Scientist: The target is a YbaB/EbfC family nucleoid-associated protein from Glycomyces.

Target sequence: MSDSSEAMQARTREIERMAAEARGEAVSEHGEVRVVAAAGGRIEELDLRMSAFELSGLELGELIVSTLRSAESQLDAQLTSAIQAAMGSLGAFTTEEEGR

Starting minibinder: SDEDDEERVVEWLKEFLEPLKDKGLIDEEGVKAITKVVKEIVKEVSSEELKLAYILLYVLDLVFGNGKDVKVKVTED

Modelled complex:
């Protein structure tokens, strides 16, 4: 019982590492806004073109939020795929490589 | 004329911040703090395009940068 706890802790640390390294990117429909999101929905990059300033305040605010949501969705998808691949290739239900 | 510009920029700013507030990226105290700084930017910068660029860079750095390694930039078309 306690040996499987150690394997679970190691798996948790790996998942946390993958999450910390995951990134998502999105660009608005007309290219005014590009966002790169990192873990926890944090923005890592935010690029605006000067054409973004032709928008009203509300339009630009909504565009940034919608672009961020798209980057977050891409981040979630990429993280899910990476975790699934890592868990599948490592035999997620085996602990034979740890403590035996 | 300067007061008219200030009113227009503050109104634009209020509209800009609304979606950010709705998403929970900033609260009312943040809006007050940003508005105070924006009024100073309006006094110091005469070009409308530069006012909005400075305001956007300041707000985006404050809300999203939060003193971390965030790359915020504005690119000419």
């Amino acid at each position: 019982m306690s040996d499987s706890s150690e394997a679970m802790q190691a798996r948790t640390r790996e998942i946390e590492r993958m999450a910390a390294e995951a990134r998502g990117e999105a660009v608005s429909e007309h290219g005014e806004v590009r966002v790169v999101a990192a873990a926890g929905g944090r923005i890592e990059e935010l690029d605006l073109r000067m054409s973004a300033f032709e928008l009203s305040g509300l339009e630009l605010g909504e565009l940034i939020v919608s672009t961020l949501r798209s980057a977050e969705s891409q981040l979630d998808a990429q993280l899910t795929s990476a975790i699934q691949a890592a868990m599948g290739s490592l035999g997620a239900f085996t602990t034979e490589e740890e403590g035996r | 004329s300067d007061e008219d510009d200030e009113e227009r920029v503050v109104e634009w700013l209020k509209e800009f911040l609304e979606p950010l507030k709705d998403k929970g990226l900033i609260d009312e105290e943040g809006v007050k703090a940003i508005t105070k700084v924006v009024k100073e930017i309006v006094k110091e910068v005469s070009s409308e395009e530069l006012k909005l660029a400075y305001i956007l860079l300041y707000v985006l750095d404050l809300v999203f940068g939060n003193g971390k390694d965030v790359k915020v930039k504005v690119t000419e078309d």

Colleague: Every binding outcome here is computed from the interface of a predicted structure, and nothing is measured.

Scientist: What happens with binder mutations Trp12 to Asn, Phe16 to Ile and Ile34 to Leu?

Colleague: In the binder's first helix, Trp12 hydrogen-bonds to the backbone of target Leu55 and rests on Ser56, Gly57 and Leu60. Phe16 covers target Gly57, Leu60, Gly61 and Ile64, while Ile34 has no steady contact. By the model, the variant is far less likely to bind and has no reliable placement. Losing both aromatic rings is a plausible cause.

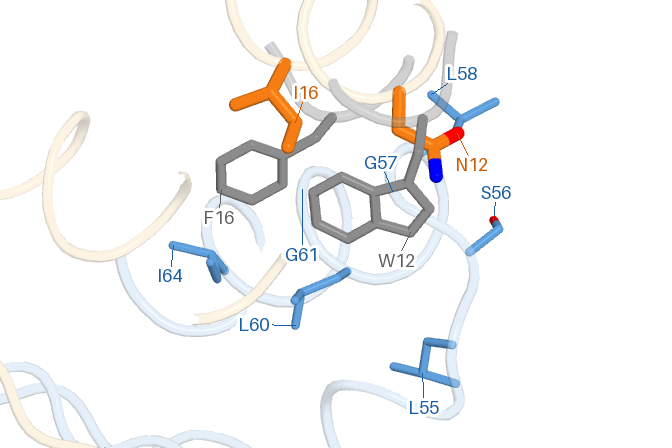
Binder Trp12 to Asn and Phe16 to Ile, old side chains gray and new orange, with target Leu55, Gly57 and Leu60 in blue. The close-ups each come from a single predicted structure, whose polar contacts are dashed; the text follows the consensus of the predictions, so the two can differ.

Scientist: What about binder Phe64 to Trp with Val74 to Tyr?

Colleague: Phe64, in the third helix, touches target Ile43 and Leu46. Val74, on the binder's strand, meets target Met50 and Phe53. Binding is predicted to be less likely than for the starting design. No convincing pose emerges, perhaps because the larger rings crowd these sites.

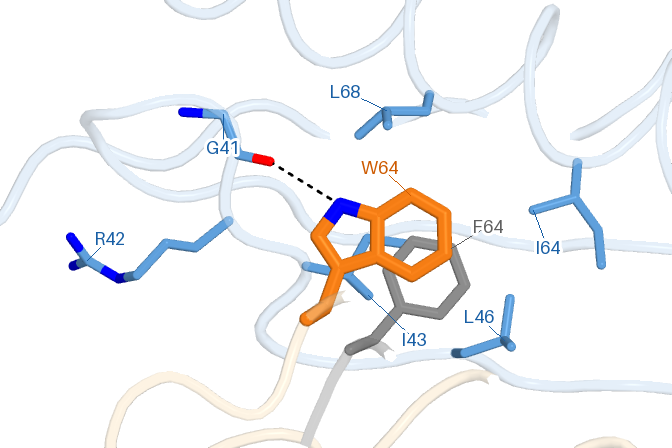
Binder Phe64 to Trp near target Ile43 and Leu46.

Scientist: And binder Trp12 to Val with Glu18 to Asp?

Colleague: Trp12 lies where the target's Leu55 loop enters a helix, and Glu18 only grazes target Leu58. The model makes this variant far less likely to bind than the start and cannot place it confidently. Valine may be too small to replace the indole.

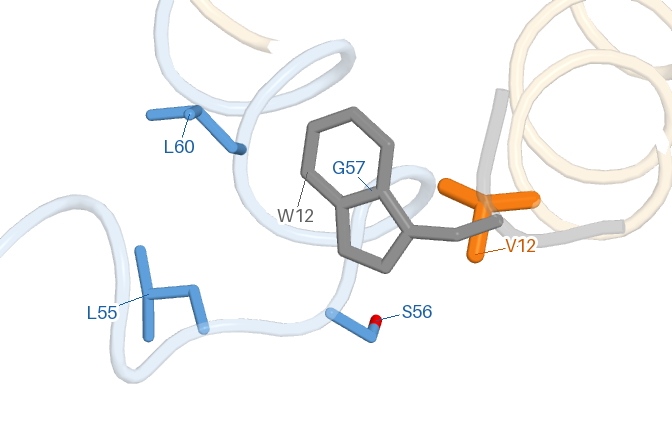
Binder Trp12 to Val beside target Leu55, Ser56, Gly57 and Leu60.

Scientist: How do binder Trp12 to Thr, Lys23 to Asn and Leu60 to Ala fare?

Colleague: Trp12 covers that same junction. Lys23 touches target Val65 and forms a salt bridge with Glu72, but sits near positive Arg69. Binder Leu60 contacts target Leu46 and Leu48. The variant is less likely to bind, by the model. Its pose is uncertain, though lost hydrophobic surface could be responsible.

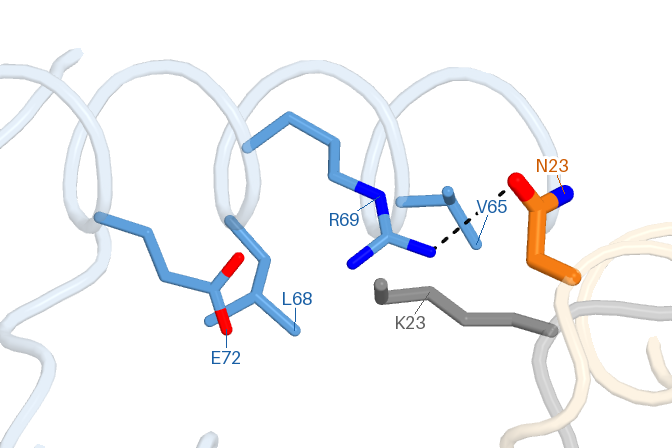
Binder Lys23 to Asn near target Val65, Arg69 and Glu72.

Scientist: What of binder Phe16 to Ile with Lys73 to Thr?

Colleague: Phe16 lies over target Gly57 and Gly61. Lys73 pairs its backbone with target Leu46 and Leu48 and touches Asp47. This variant is computed to be less likely to bind, so the start remains the current lead. There is no dependable pose, and either mutation could be the cause.

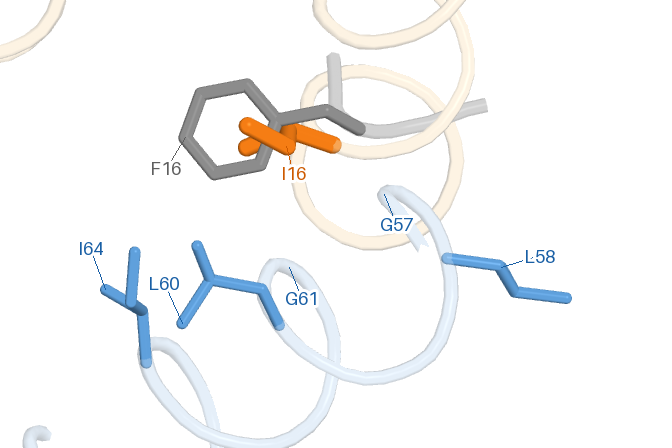
Binder Phe16 to Ile against target Gly57, Leu60, Gly61 and Ile64.

Scientist: And binder Leu60 to Trp, Thr75 to Val and Glu76 to Arg?

Colleague: Binder Leu60 meets target Leu46 and Leu48, Thr75 makes backbone hydrogen bonds with target Leu48 and Met50, and Glu76 touches that methionine. The model finds binding less likely and settles on no clear arrangement. Tryptophan might be too bulky, but its effect is not isolated.

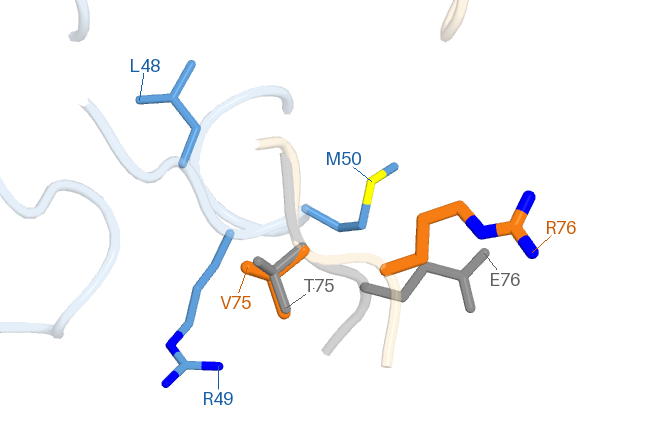
Binder Thr75 to Val and Glu76 to Arg beside target Leu48, Arg49 and Met50.

Scientist: What does binder Lys23 to Asn do alongside Asn66 to Gly?

Colleague: Lys23 sits by target Val65, Arg69 and Glu72, while Asn66 is in a loop with no steady target contact. The variant is more likely to bind, by the model, and becomes the current lead. Asn23 still touches Val65 and hydrogen-bonds to Arg69. Relieving charge repulsion may outweigh the lost salt bridge, although the glycine could also help.

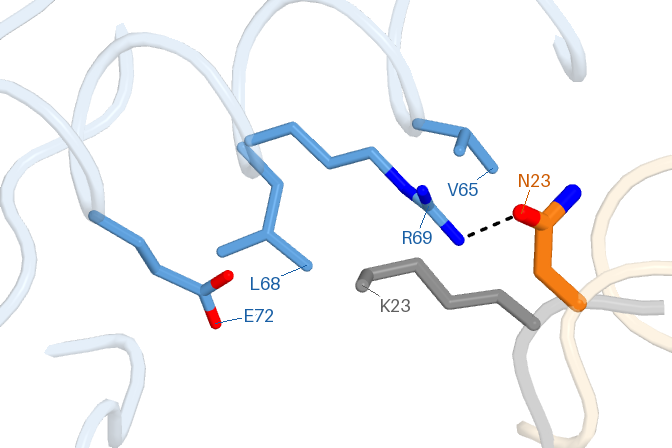
Binder Lys23 to Asn with target Val65, Arg69 and Glu72.

Scientist: From there, what about binder Leu20 to Phe and Val74 to Ile?

Colleague: Leu20 only brushes target Gly61 and Val65, and Val74 contacts target Met50 and Phe53. Binding is predicted to be more likely, so both mutations carry forward. Phe20 settles against target Gly61 and Ile64, and Ile74 keeps valine's partners, though binder Trp12 loses target Ser56. The larger side chains probably fill the interface better.

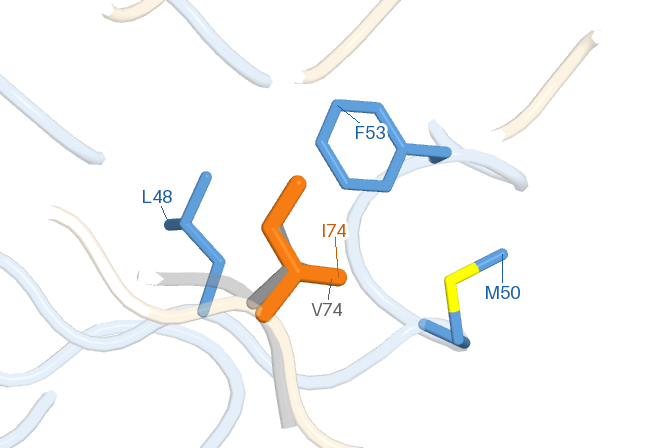
Binder Val74 to Ile near target Leu48, Met50 and Phe53.

Scientist: And binder Phe16 to Leu with Pro19 to Leu?

Colleague: Phe16 spans the target helix from Gly57 to Ile64, and Pro19 meets target Leu58, Gly61 and Glu62. The model rates this far less likely to bind than the current lead. Leu19 adds target Val65, but Leu16 retains only Gly57, and binder Phe20 loses target Ile64. Gains nearby apparently cannot replace the ring's coverage.

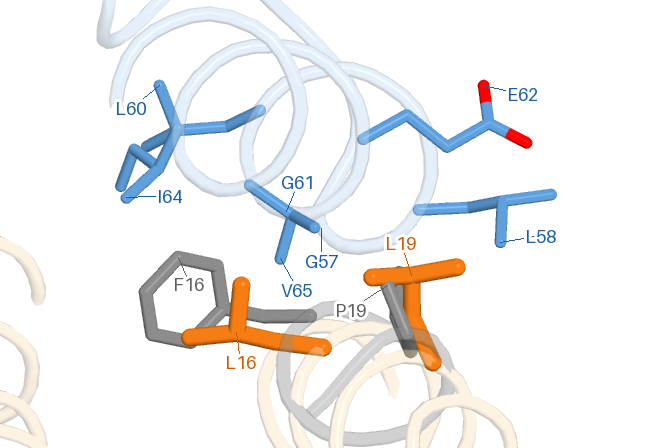
Binder Phe16 to Leu and Pro19 to Leu along target Gly57, Gly61 and Val65.

Scientist: How about binder Glu15 to Thr and Phe16 to His?

Colleague: Glu15 leans on target Gly57 and Leu58, beside the patch under Phe16. Predicted binding becomes far less likely, with no trustworthy pose. Histidine may be too polar for that surface.

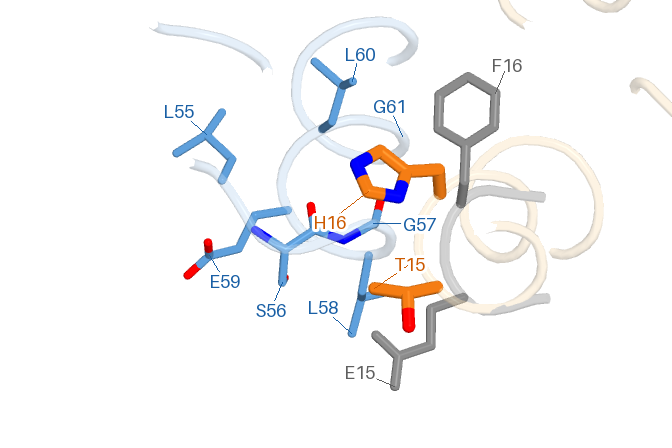
Binder Glu15 to Thr and Phe16 to His, laid onto the earlier design's pose, near target Gly57, Leu58 and Leu60.

Scientist: What does binder Lys73 to Thr do alone?

Colleague: Lys73 pairs with target Leu46 and Leu48 and touches Asp47. This variant is more likely to bind, by the model, and is now the current lead. Thr73 keeps the backbone pairing without the Asp47 contact, and binder Phe64 gains a backbone hydrogen bond with target Ile43. Threonine favors strands, so it may steady the pairing. This also points to Phe16 to Ile as the liability when the two came together.

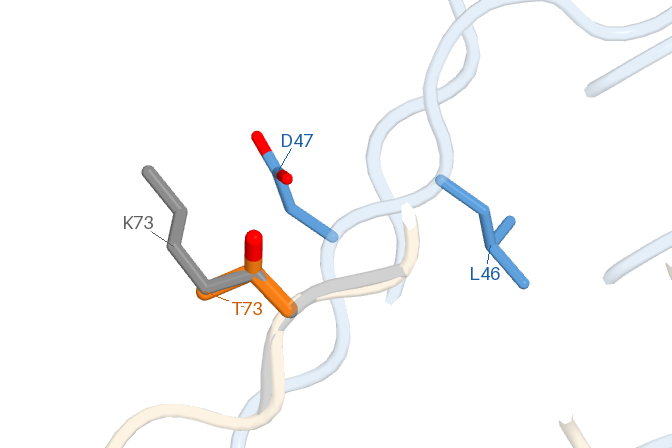
Binder Lys73 to Thr opposite target Leu46 and Asp47.

Scientist: And binder Pro19 to Ala, Thr35 to Ile and Asp69 to Pro?

Colleague: Pro19 contacts target Leu58, Gly61 and Glu62, Thr35 has no steady partner, and Asp69 skims target Glu44. The model judges binding more likely, and all three join the current lead. Ala19 keeps Gly61 and Glu62, while Ile35 and Pro69 add no contacts. Binder Trp12 gains target Leu60, and target Ile64 now meets binder Phe64 instead of Phe20. Removing a helix proline and adding a loop proline may stabilize the binder, but the credit cannot be divided.

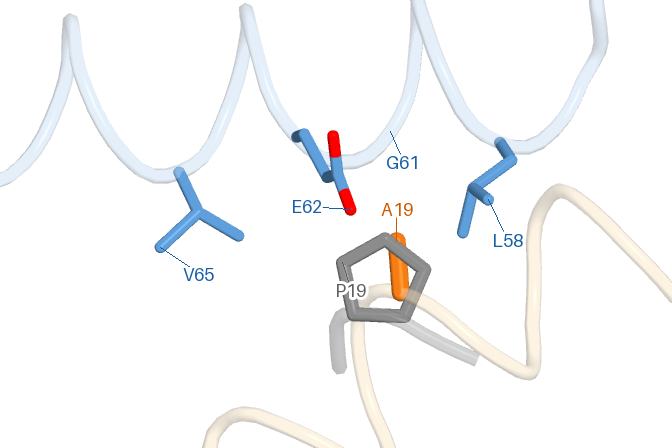
Binder Pro19 to Ala near target Leu58, Gly61 and Glu62.

Scientist: What about binder Trp12 to Thr, Glu49 to Lys and Glu76 to Asp?

Colleague: Trp12 bonds to target Leu55 and covers Ser56, Gly57 and Leu60. Glu49 has no steady contact, and Glu76 scarcely reaches target Met50. The variant is far less likely to bind in the prediction. Asp76 rests on Met50, but Thr12 merely grazes Gly57, and binder Phe64 loses target Ile64. The missing indole is the likeliest cause.

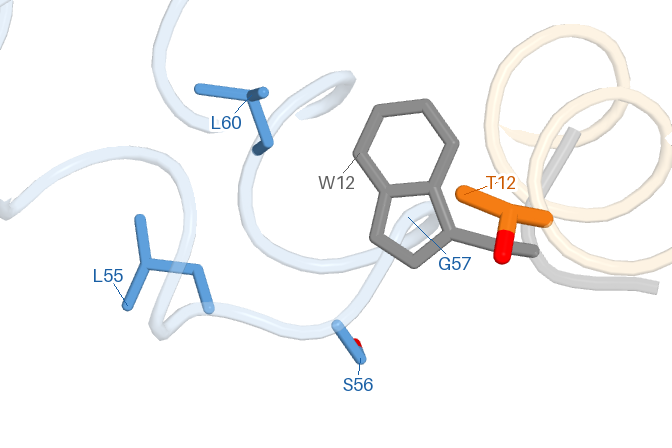
Binder Trp12 to Thr beside target Leu55, Gly57 and Leu60.

Scientist: And binder Phe16 to Tyr, Val70 to Leu and Lys71 to Ser?

Colleague: Phe16 covers the target helix around Gly61, Val70 touches target Ile43, and Lys71 pairs with target Glu44 and Leu46 while touching Glu45. By the model, binding is far less likely. Yet those contacts all persist, with binder Leu70 adding target Glu44 and binder Lys68 meeting target Arg42. The contacts don't explain this result.

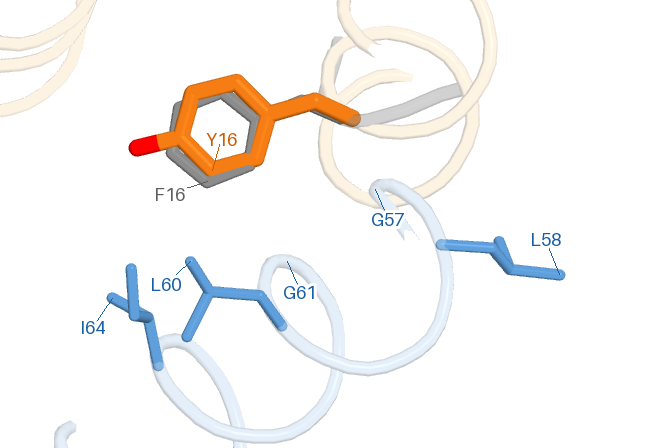
Binder Phe16 to Tyr over target Gly57, Leu60, Gly61 and Ile64.

Scientist: How do binder Phe16 to Gln, Phe64 to Tyr and Gly66 to Ala fare?

Colleague: Phe16 occupies its helical patch. Phe64 bonds to the backbone of target Ile43 and nestles among Ile43, Ile64 and Leu68, while Gly66 brushes target Arg42. The variant comes out far less likely to bind, and the model cannot position it reliably. Added polarity at both hydrophobic sites may be the reason.

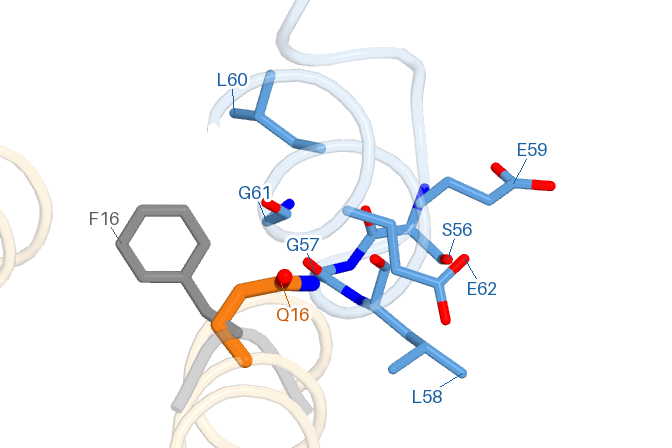
Binder Phe16 to Gln, laid onto the earlier design's pose, near target Gly57, Leu60 and Gly61.

Scientist: What of binder Lys68 to Val, Val70 to Gln and Ile74 to Leu?

Colleague: Lys68 sits near the like charge of target Arg42, Val70 touches target Ile43, and Ile74 meets target Met50 and Phe53. Binding is computed to be far less likely. Val68 contacts Arg42 and Leu74 adds target Leu48, but Gln70 leaves Ile43. Binder Phe64 also loses its backbone bond and its contact with target Ile64. Loosening around Ile43 plausibly outweighs the gains.

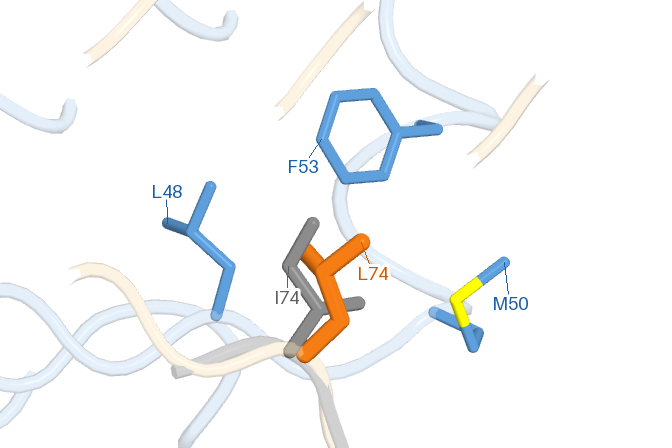
Binder Ile74 to Leu among target Leu48, Met50 and Phe53.

Scientist: And binder Phe16 to His with Glu18 to Gln?

Colleague: Phe16 reaches from target Gly57 to Ile64, and Glu18 grazes target Leu58. The model considers this far less likely to bind. His16 hydrogen-bonds to the backbone of target Gly57 and Gly61 but no longer reaches Ile64, and Gln18 has no steady contact. Polar bonds seem a poor substitute for nonpolar coverage here.

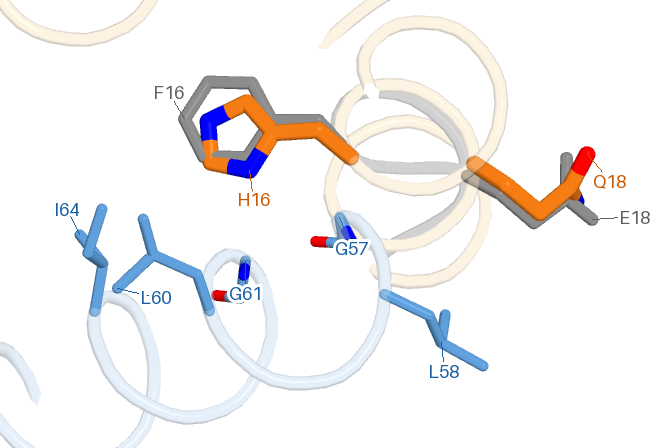
Binder Phe16 to His and Glu18 to Gln near target Gly57, Leu58 and Gly61.

Scientist: What about binder Trp12 to Thr with Phe16 to Ile?

Colleague: Together the rings cover the target from Leu55 to Ile64. This variant is far less likely to bind, by the model. Thr12 hardly reaches target Gly57, and Ile16 keeps only Gly57 and Gly61. Binder Thr73 gains a hydrogen bond to target Asp47, but small branched residues apparently cannot replace the broad rings.

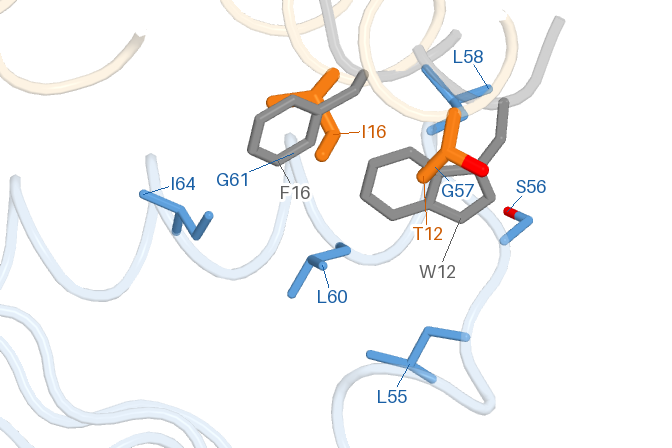
Binder Trp12 to Thr and Phe16 to Ile along target Leu55, Gly57, Gly61 and Ile64.

Scientist: Which design is best overall?

Colleague: The current lead, which carries Pro19 to Ala, Leu20 to Phe, Lys23 to Asn, Thr35 to Ile, Asn66 to Gly, Asp69 to Pro, Lys73 to Thr and Val74 to Ile. By the model, it is far more likely to bind than the start, and its interface is confidently predicted.

Final sequence: SDEDDEERVVEWLKEFLEAFKDNGLIDEEGVKAIIKVVKEIVKEVSSEELKLAYILLYVLDLVFGGGKPVKVTITED

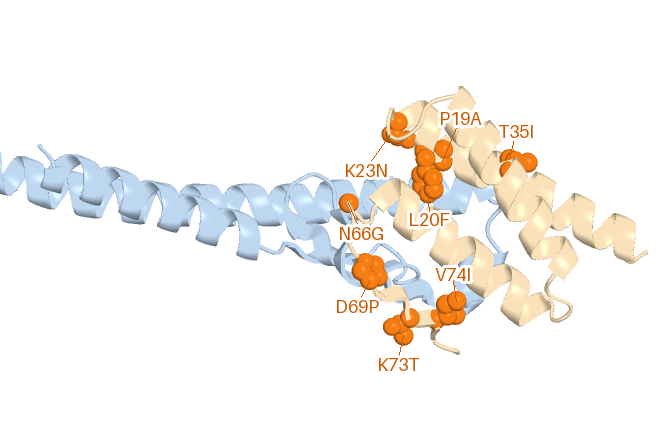
The final complex, target pale blue and binder pale orange, with side chains that differ from the start as orange spheres.

Scientist: So what does this target want from a binder?

Colleague: Along the target helix, where Gly57 and Gly61 leave room for flat rings, the predictions favor binder Trp12 and Phe16. Every variant replacing either fares worse, although neither is changed alone. Further along the binder helix, they favor combinations containing small Ala19, aromatic Phe20 and neutral Asn23, which lies near target Arg69.

Along the target's edge from Glu44 to Met50, they favor backbone pairing through binder Lys71, Thr73 and Thr75, with threonine at 73 the only gain shown in isolation. Hydrophobic side chains flank that pairing: binder Phe64 and Val70 on target Ile43, binder Leu60 on target Leu46, and binder Leu56 and Ile74 on target Phe53.

The predictions argue against smaller or more polar residues at binder positions 12 and 16. More tentatively, they discourage added polarity at 64 and 70 and oversized rings at 60, 64 and 74.